Client: What surface does the binder cover on our target, the ethanolamine utilization protein EutP from Eubacteriales?

The target sequence is: MRKKRIMVVGPKGCGKTSLVNKINDYDGPLRRTQDTIYGKHTIDVPSAYIENAWMYKHMIALAQDAWCMVVMVDRSKRAQVYSHGFARAFQCLAVGVISKCDLPSENEEHCVRQLKTIGVQEPYFRISNEEGTGIRELIRYLFELKER

The starting 64-residue minibinder is: QNKEERERLERKLERLELLEEMGKRHFADKRKEGKITKKKFEEFESFLKDMSEMKKRVKRRLKQ

Here is the predicted structure of the unmutated complex.
């Protein structure tokens, strides 16, 4: 099975769609499509699929085209979003992203702990869509990882 | 080869079992918290059915 895309998961409001758009613009501007899930380089997983672990089944088919999974956690919130061991249920590489790092927050350590608990190993990428911080570094890392 | 295919199917079965366990555990936790709606209950029933069918399909291929 060909694996050409980055599957992006995250809770509602974490900045997932903005990041998805930036990843798809990596190799030049693209016409926007009406496909709400599939982009040129990404699979934008509906946040409803991760809200409850019994919805994870919907990601099985999506993951067939994914060589990597970007797992986002929202630094502005103290939510436990993913089930323990989440990353082990999928065959692809997992990359951890902590979003909204432009905001003052006491949740940094919680975000790191959540990523470790669900099976996502370092490095973790700290980004801000509002300020653009860390996004170029993350995207470069992802596409360099793909080329290995 | 048949050995590599068997190993691939065994790993797929392990992942399906892990997904099933995560769903059952999360549903039980939310039920204890009183957070299960009719819609979520129906989603969970569908999940159990789908996991059972997927595991059966993999198990049949392992016997071939």
């Amino acid at each position: 099975m060909r694996k050409k895309r980055i599957m992006v998961v995250g809770p509602k409001g974490c900045g997932k769609t903005s990041l998805v758009n930036k990843i798809n613009d990596y190799d030049g501007p693209l016409r926007r499509t009406q496909d709400t899930i599939y982009g040129k380089h990404t699979i934008d997983v509906p946040s409803a699929y991760i809200e409850n672990a019994w919805m994870y089944k919907h990601m099985i088919a999506l993951a067939q085209d994914a060589w990597c999974m970007v797992v986002m956690v929202d630094r502005s919130k103290r939510a436990q979003v993913y089930s323990h061991g989440f990353a082990r249920a999928f065959q692809c590489l997992a990359v951890g992203v902590i979003s909204k790092c432009d905001l003052p927050s006491e949740n940094e350590e919680h975000c790191v702990r959540q990523l470790k608990t669900i099976g996502v190993q370092e490095p973790y990428f700290r980004i801000s869509n509002e300020e653009g911080t860390g996004i170029r570094e993350l995207i470069r890392y992802l596409f360099e990882l793909k080329e290995r | 080869q048949n050995k590599e295919e068997r190993e691939r199917l065994e790993r797929k079965l392990e992942r399906l079992e892990l997904l099933e366990e995560m769903g059952k555990r999360h549903f039980a936790d939310k039920r204890k918290e009183g957070k299960i709606t009719k819609k979520k209950f129906e989603e969970f029933e569908s999940f159990l059915k789908d996991m059972s069918e997927m595991k059966k399909r993999v198990k049949r291929r392992l016997k071939q």

Consultant: Its two helices cover a mostly helical stretch of the target from Glu51 to Ile60, including Trp54 and Lys57, and a neighbouring patch from Ser83 to Gln91. All structures and binding effects here are computed, not measured, and may be mistaken.

Client: In the binder, Arg11 has no steady contact, Phe27 rests against target Trp54, and Glu43 hydrogen-bonds to that tryptophan and touches target Met55. Does predicted binding get worse or better with R11G+F27Y+E43Q?

Consultant: Better, most likely, so this design becomes the incumbent on which the next substitutions are made. Tyr27 and Gln43 keep the old contacts, Gly11 makes no steady one, and binder Leu19 gains target Phe90. No single substitution can be credited.

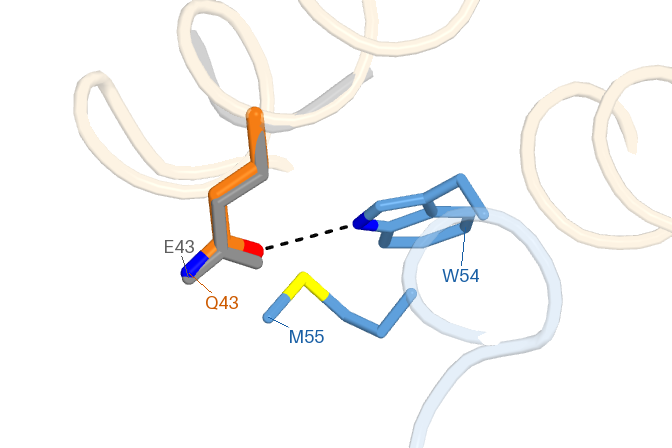
E43Q beside target Trp54 and Met55, with the old side chain gray, the new one orange and target residues blue. Throughout, dashed lines are the polar contacts of just the one model drawn; the text goes by what most predictions agree on, which may be fewer bonds.

Client: Binder Lys30 lies against target Trp54. Is predicted binding increased, decreased or unchanged by K30L?

Consultant: Sharply decreased. Leucine still meets Trp54, and binder His26 gains a hydrogen bond to the target's Glu51 backbone, but binder Leu19 and Met54 lose target Phe90 and Ile60, respectively. This edge may prefer a polar tip.

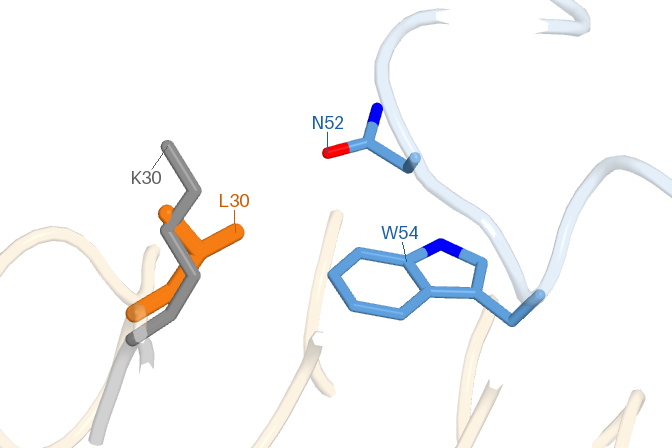
K30L with target Asn52 and Trp54.

Client: Binder Arg15 touches target Ala89 through Gln91, hydrogen-bonding to the last. Binder Phe47 contacts target Trp54 and Lys57, and binder Asp50 forms a salt bridge with that lysine. Is R15M+F47Y+D50E predicted to bind worse than the incumbent?

Consultant: Yes, far worse, with no reliable bound structure predicted. Losing arginine's hydrogen bond may contribute, but the three effects cannot be separated.

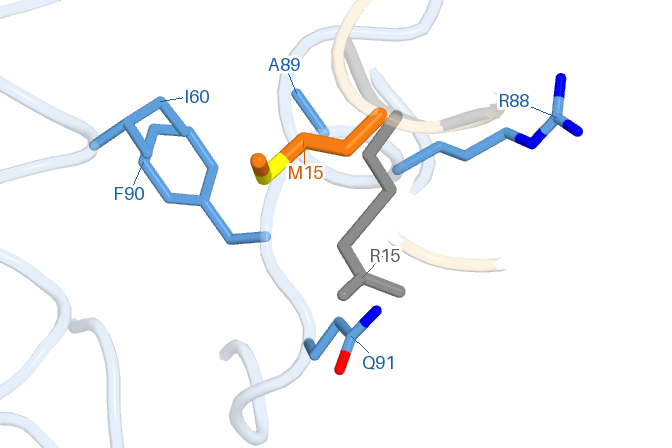
R15M with target Ile60 and Arg88 through Gln91.

Client: Binder Gly23 only grazes target Ala53 and Trp54. Would swapping the incumbent for G23M improve our hit?

Consultant: No, a large predicted setback. The binder cannot be placed with confidence, probably because the close approach here leaves no room for methionine.

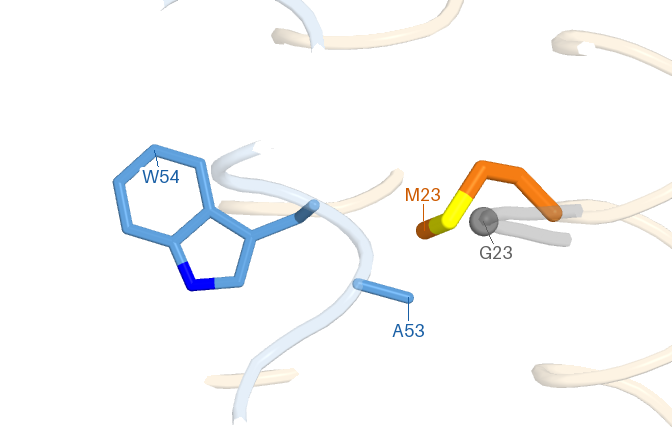
G23M with target Ala53 and Trp54.

Client: Binder His26 touches target Asn52 through Trp54 and hydrogen-bonds to the Ala53 backbone. Binder Phe47 meets target Trp54 and Lys57, and binder Met54 meets target Ile60. Would you expect H26Y+F47V+M54A to be stronger or weaker?

Consultant: Much weaker, by prediction, with no convincing complex. Valine and alanine may leave gaps, while tyrosine may crowd its neighbours.

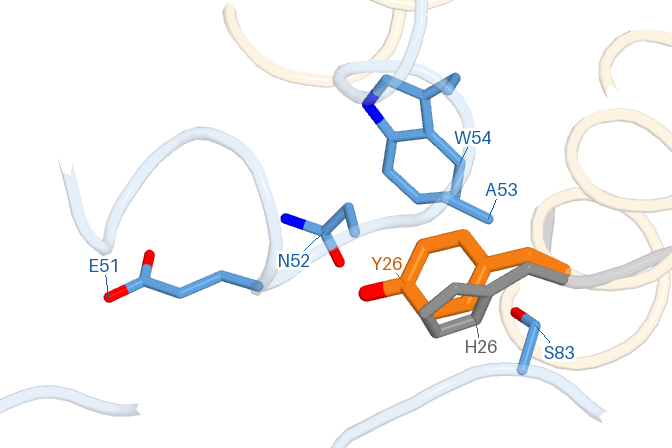
H26Y laid onto the incumbent's pose, near target Glu51 through Trp54.

Client: Binder Tyr27 lies against target Trp54, which binder Gly23 and the loop residue Ile36 merely brush. Does modelled binding get worse or better with G23L+Y27L+I36E?

Consultant: Much worse, most likely, and its placement is uncertain. That fits crowding at binder position 23, though the other substitutions could also matter.

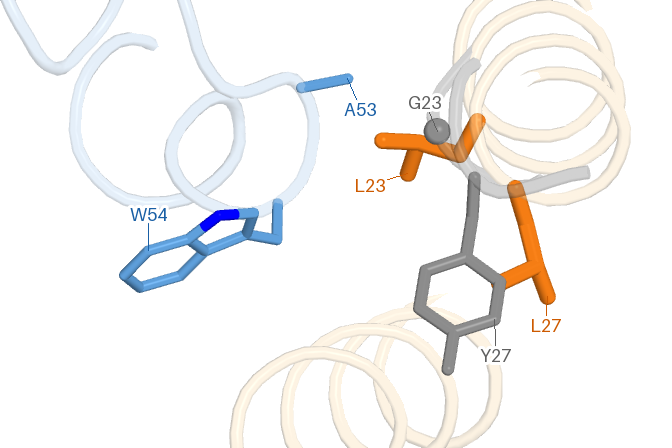
G23L+Y27L with target Ala53 and Trp54.

Client: Binder Lys30 touches target Trp54, binder Gln43 hydrogen-bonds to it, and binder Asp50 pairs with target Lys57. How would you classify K30R+Q43E+D50G?

Consultant: Predicted binding is greatly decreased. Arg30 adds a hydrogen bond to the target's Glu51 backbone and Glu43 keeps glutamine's contacts, but the salt bridge disappears and binder Leu19 loses target Phe90. The missing charge pair is a plausible cause.

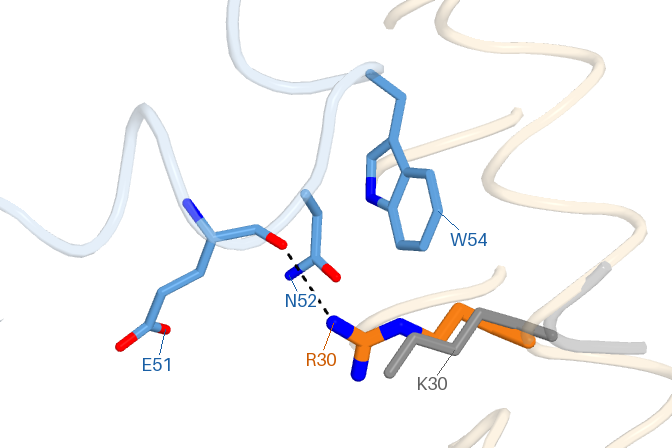
K30R with target Glu51, Asn52 and Trp54.

Client: Binder Phe44 also flanks target Trp54. Is the binder worse after F44W?

Consultant: Yes, it is predicted to bind worse. The new ring keeps the same partner, so the contacts do not explain the drop.

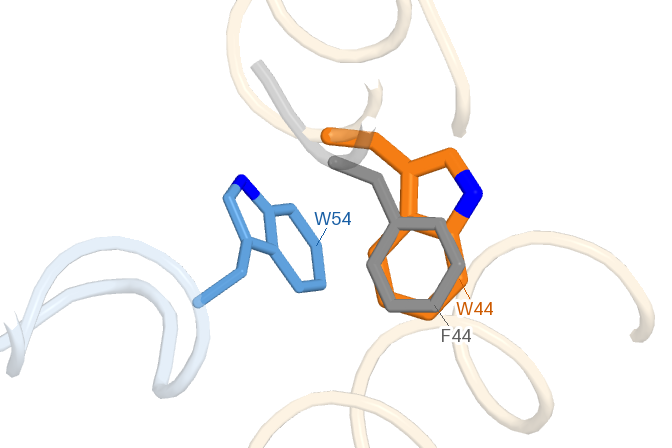
F44W with target Trp54.

Client: Binder Leu19 sits among target Tyr56, Ile60, Ala89 and Phe90, while binder Gly23 and Phe47 border target Trp54. Would L19R+G23I+F47L improve our hit?

Consultant: No, expect a major setback, with no dependable binding arrangement. Arginine probably puts charge into a hydrophobic patch, and isoleucine adds bulk where space seems scarce.

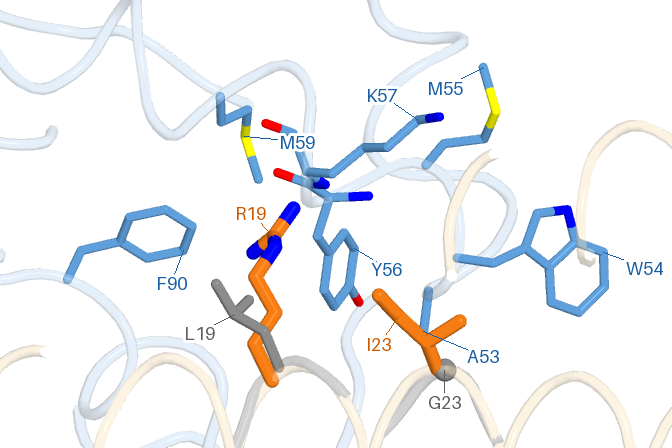
L19R+G23I laid onto the incumbent's pose, near target Ala53 through Lys57 and Phe90.

Client: Binder Tyr27 contacts target Trp54, binder Met51 skims target Lys57, and binder Met54 contacts target Ile60. Would you call Y27I+M51N+M54W stronger or weaker?

Consultant: Far weaker in the prediction, which leaves the complex unresolved. Removing one aromatic ring and inserting a bigger one elsewhere may spoil the fit.

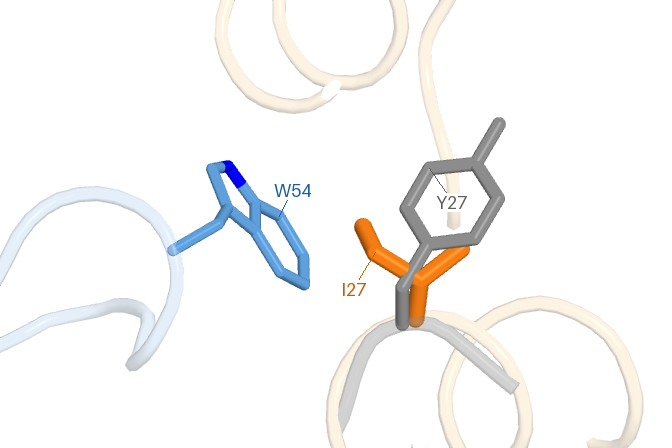
Y27I laid onto the incumbent's pose, beside target Trp54.

Client: Binder Tyr27 and Phe47 flank target Trp54, and binder Ser46 hydrogen-bonds to target Lys57. Is predicted binding worse or better with Y27M+S46Y+F47D?

Consultant: Far worse, most likely, with no trustworthy placement. Aspartate is probably a poor replacement for a ring covering tryptophan, even with a lysine nearby, and serine's bond may be lost too.

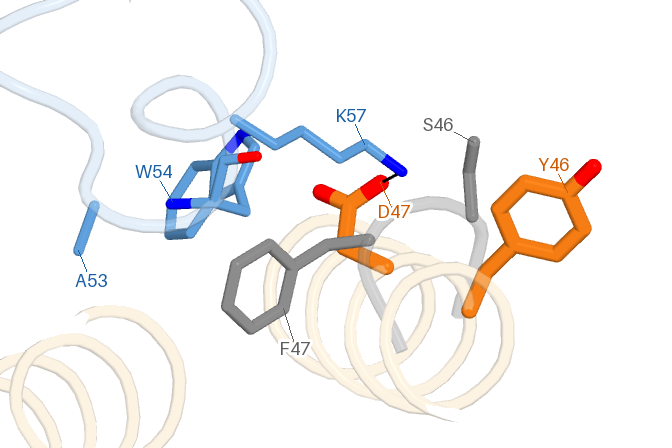
S46Y+F47D with target Ala53, Trp54 and Lys57.

Client: Binder Met51 hardly reaches target Lys57. Does M51F leave predicted binding increased, decreased or unchanged?

Consultant: Decreased. Phenylalanine reaches target Tyr56 and Ile60, and other packing appears, but binder His26 loses target Asn52 and its bond to the Ala53 backbone, while binder Leu19 loses target Phe90. The ring may shift the binder, so that new contacts cost existing ones.

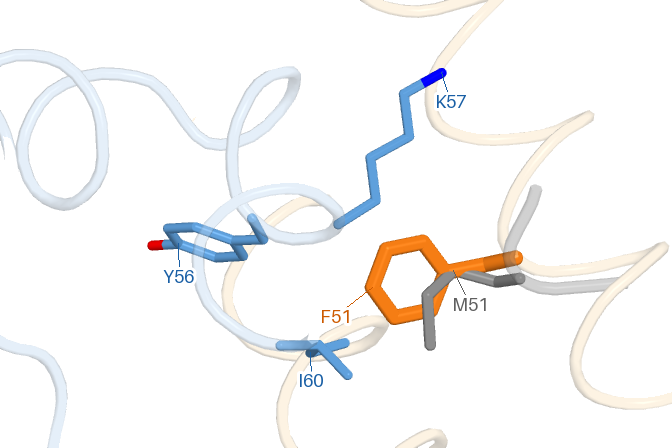
M51F with target Tyr56, Lys57 and Ile60.

Client: At that same lightly engaged methionine, does M51E make a worse binder than the incumbent?

Consultant: Yes, predicted binding is much worse, and no clear complex emerges. Despite nearby target Lys57, the position may be too buried for a carboxylate.

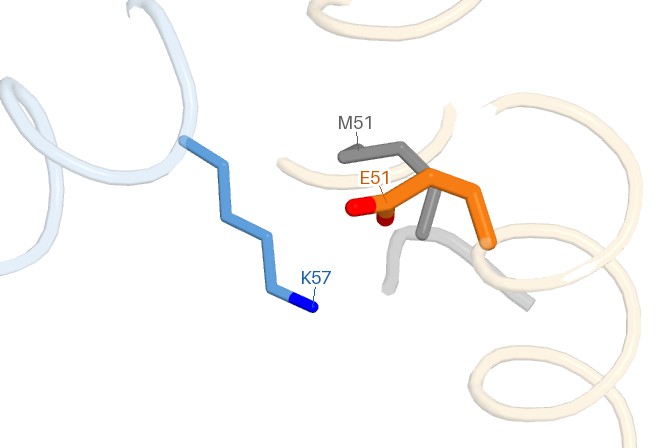
M51E with target Lys57.

Client: Binder Leu19 fills the patch by target Tyr56, with binder Gly23 and Phe47 beside target Trp54. Would switching to L19G+G23D+F47I be an improvement?

Consultant: No, a severe predicted setback, without a settled binding mode. It probably strips away hydrophobic packing while crowding the glycine site.

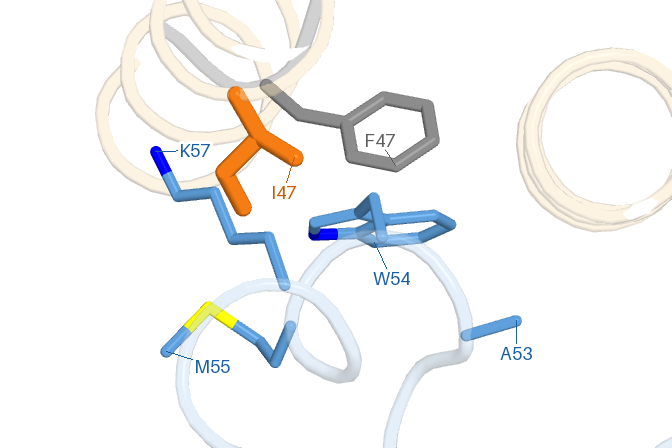
F47I laid onto the incumbent's pose, near target Ala53, Trp54, Met55 and Lys57.

Client: Binder Leu19 and Met22 share target Tyr56, the methionine also touching target Ser83 and Phe86, and binder Asp50 pairs with target Lys57. Is L19F+M22Y+D50L stronger or weaker?

Consultant: Much weaker, as modelled, and its position is unclear. Two new rings may overfill the patch, and leucine cannot form the salt bridge.

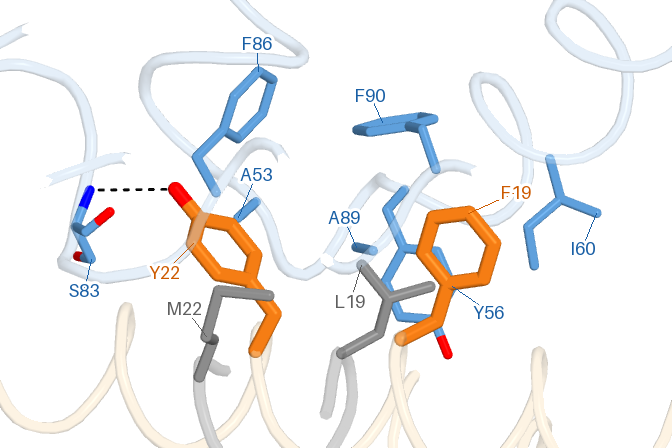
L19F+M22Y with target Tyr56, Ile60, Ser83, Phe86 and Phe90.

Client: Binder Met22 meets target Tyr56, while binder Gln43 and Phe47 engage target Trp54. Does predicted binding get worse or better with M22Q+Q43E+F47Q?

Consultant: Much worse, most likely, with no firm structure for the pair. I suspect the two glutamines, which make hydrophobic contact points polar.

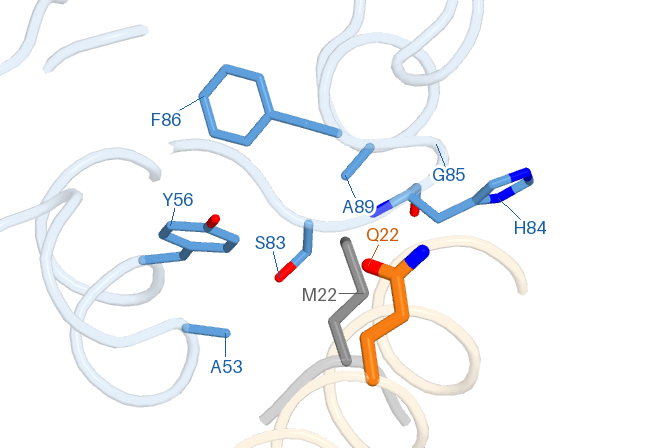
M22Q laid onto the incumbent's pose, near target Tyr56, Ser83 and Phe86.

Client: Binder Leu16 brushes target Ile60, binder Leu19 rests against it, and binder Phe44 meets target Trp54. How would you classify L16V+L19K+F44Y?

Consultant: Expected binding is strongly decreased, and the contacts cannot be trusted. Burying lysine may be costly, although binder position 19 never changes alone.

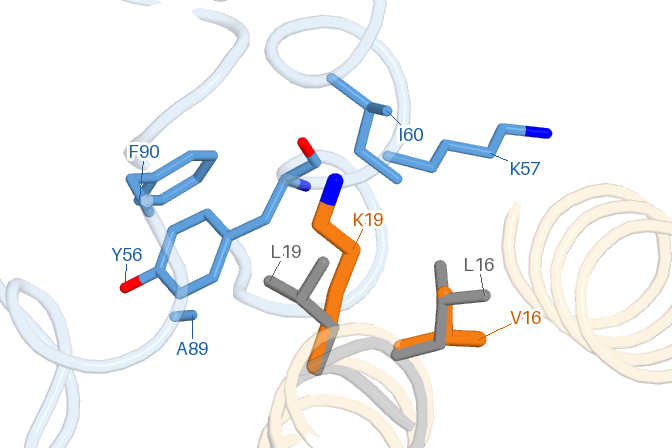
L16V+L19K laid onto the incumbent's pose, near target Tyr56, Ile60, Ala89 and Phe90.

Client: Binder Phe47 spans target Trp54 and Lys57. Is the binder worse after F47H alone?

Consultant: Yes, it is predicted to bind far worse, with no secure placement. A smaller, more polar ring apparently cannot replace phenylalanine's hydrophobic surface, which may help explain the other designs altering this position.

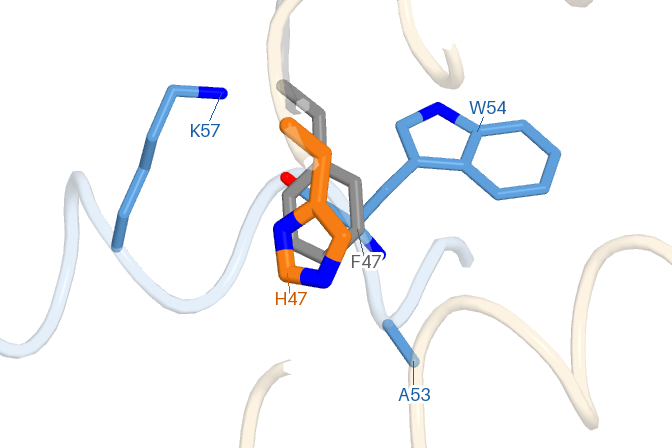
F47H with target Ala53, Trp54 and Lys57.

Client: Binder His26 lies along target Asn52 through Trp54, hydrogen-bonded to the Ala53 backbone. Would swapping the incumbent for H26D improve our hit?

Consultant: Yes, a large predicted improvement, making it the incumbent. Aspartate keeps the backbone bond and contacts with target Ala53 and Trp54. Binder Lys30 gains hydrogen bonds to target Asn52 and the Glu51 backbone, although binder Leu19 loses target Phe90. The small carboxylate may help position the lysine, one helical turn away.

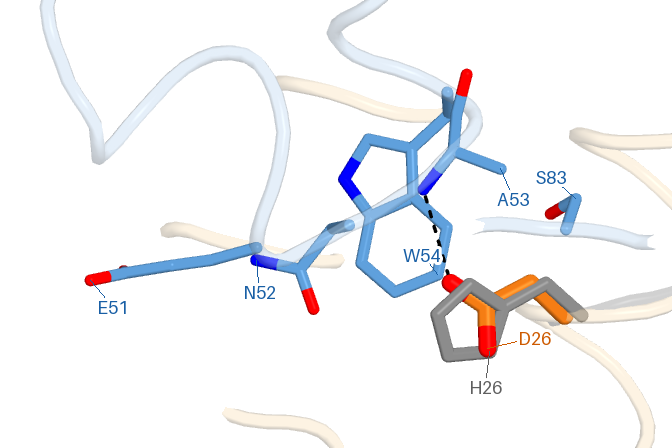
H26D with target Glu51 through Trp54 and Ser83.

Client: Which design is best overall?

Consultant: The one carrying R11G+H26D+F27Y+E43Q, predicted to bind far better than the start, with a confidently modelled interface: QNKEERERLEGKLERLELLEEMGKRDYADKRKEGKITKKKFEQFESFLKDMSEMKKRVKRRLKQ

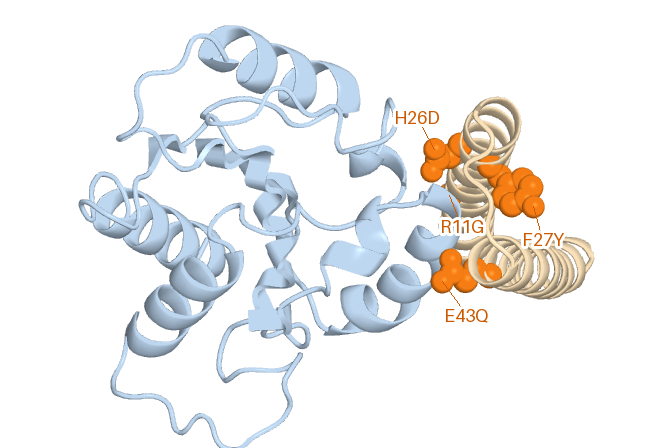
The final complex, with the target pale blue, the binder pale orange and side chains differing from the start as orange spheres.

Client: What does this target want from a binder?

Consultant: The predictions favor surrounding target Trp54 with binder aromatics Tyr27, Phe44 and Phe47, supported by Lys40 and a hydrogen bond from Gln43, with Gly23 leaving room. They favor hydrophobic binder Leu19, Met22 and Met54 over target Tyr56 and Ile60, binder Ser46 and Asp50 beside target Lys57, and binder Arg15 at target Gln91, though that evidence comes from combined substitutions. The clearest gain is a small, acidic Asp26 beside Lys30 in the binder, both bonding to the target's backbone.

They argue against bulk at binder position 23, leucine at 30, tryptophan at 44, a polar residue at 47, and phenylalanine or glutamate at 51. Charge at binder position 19 also looks risky.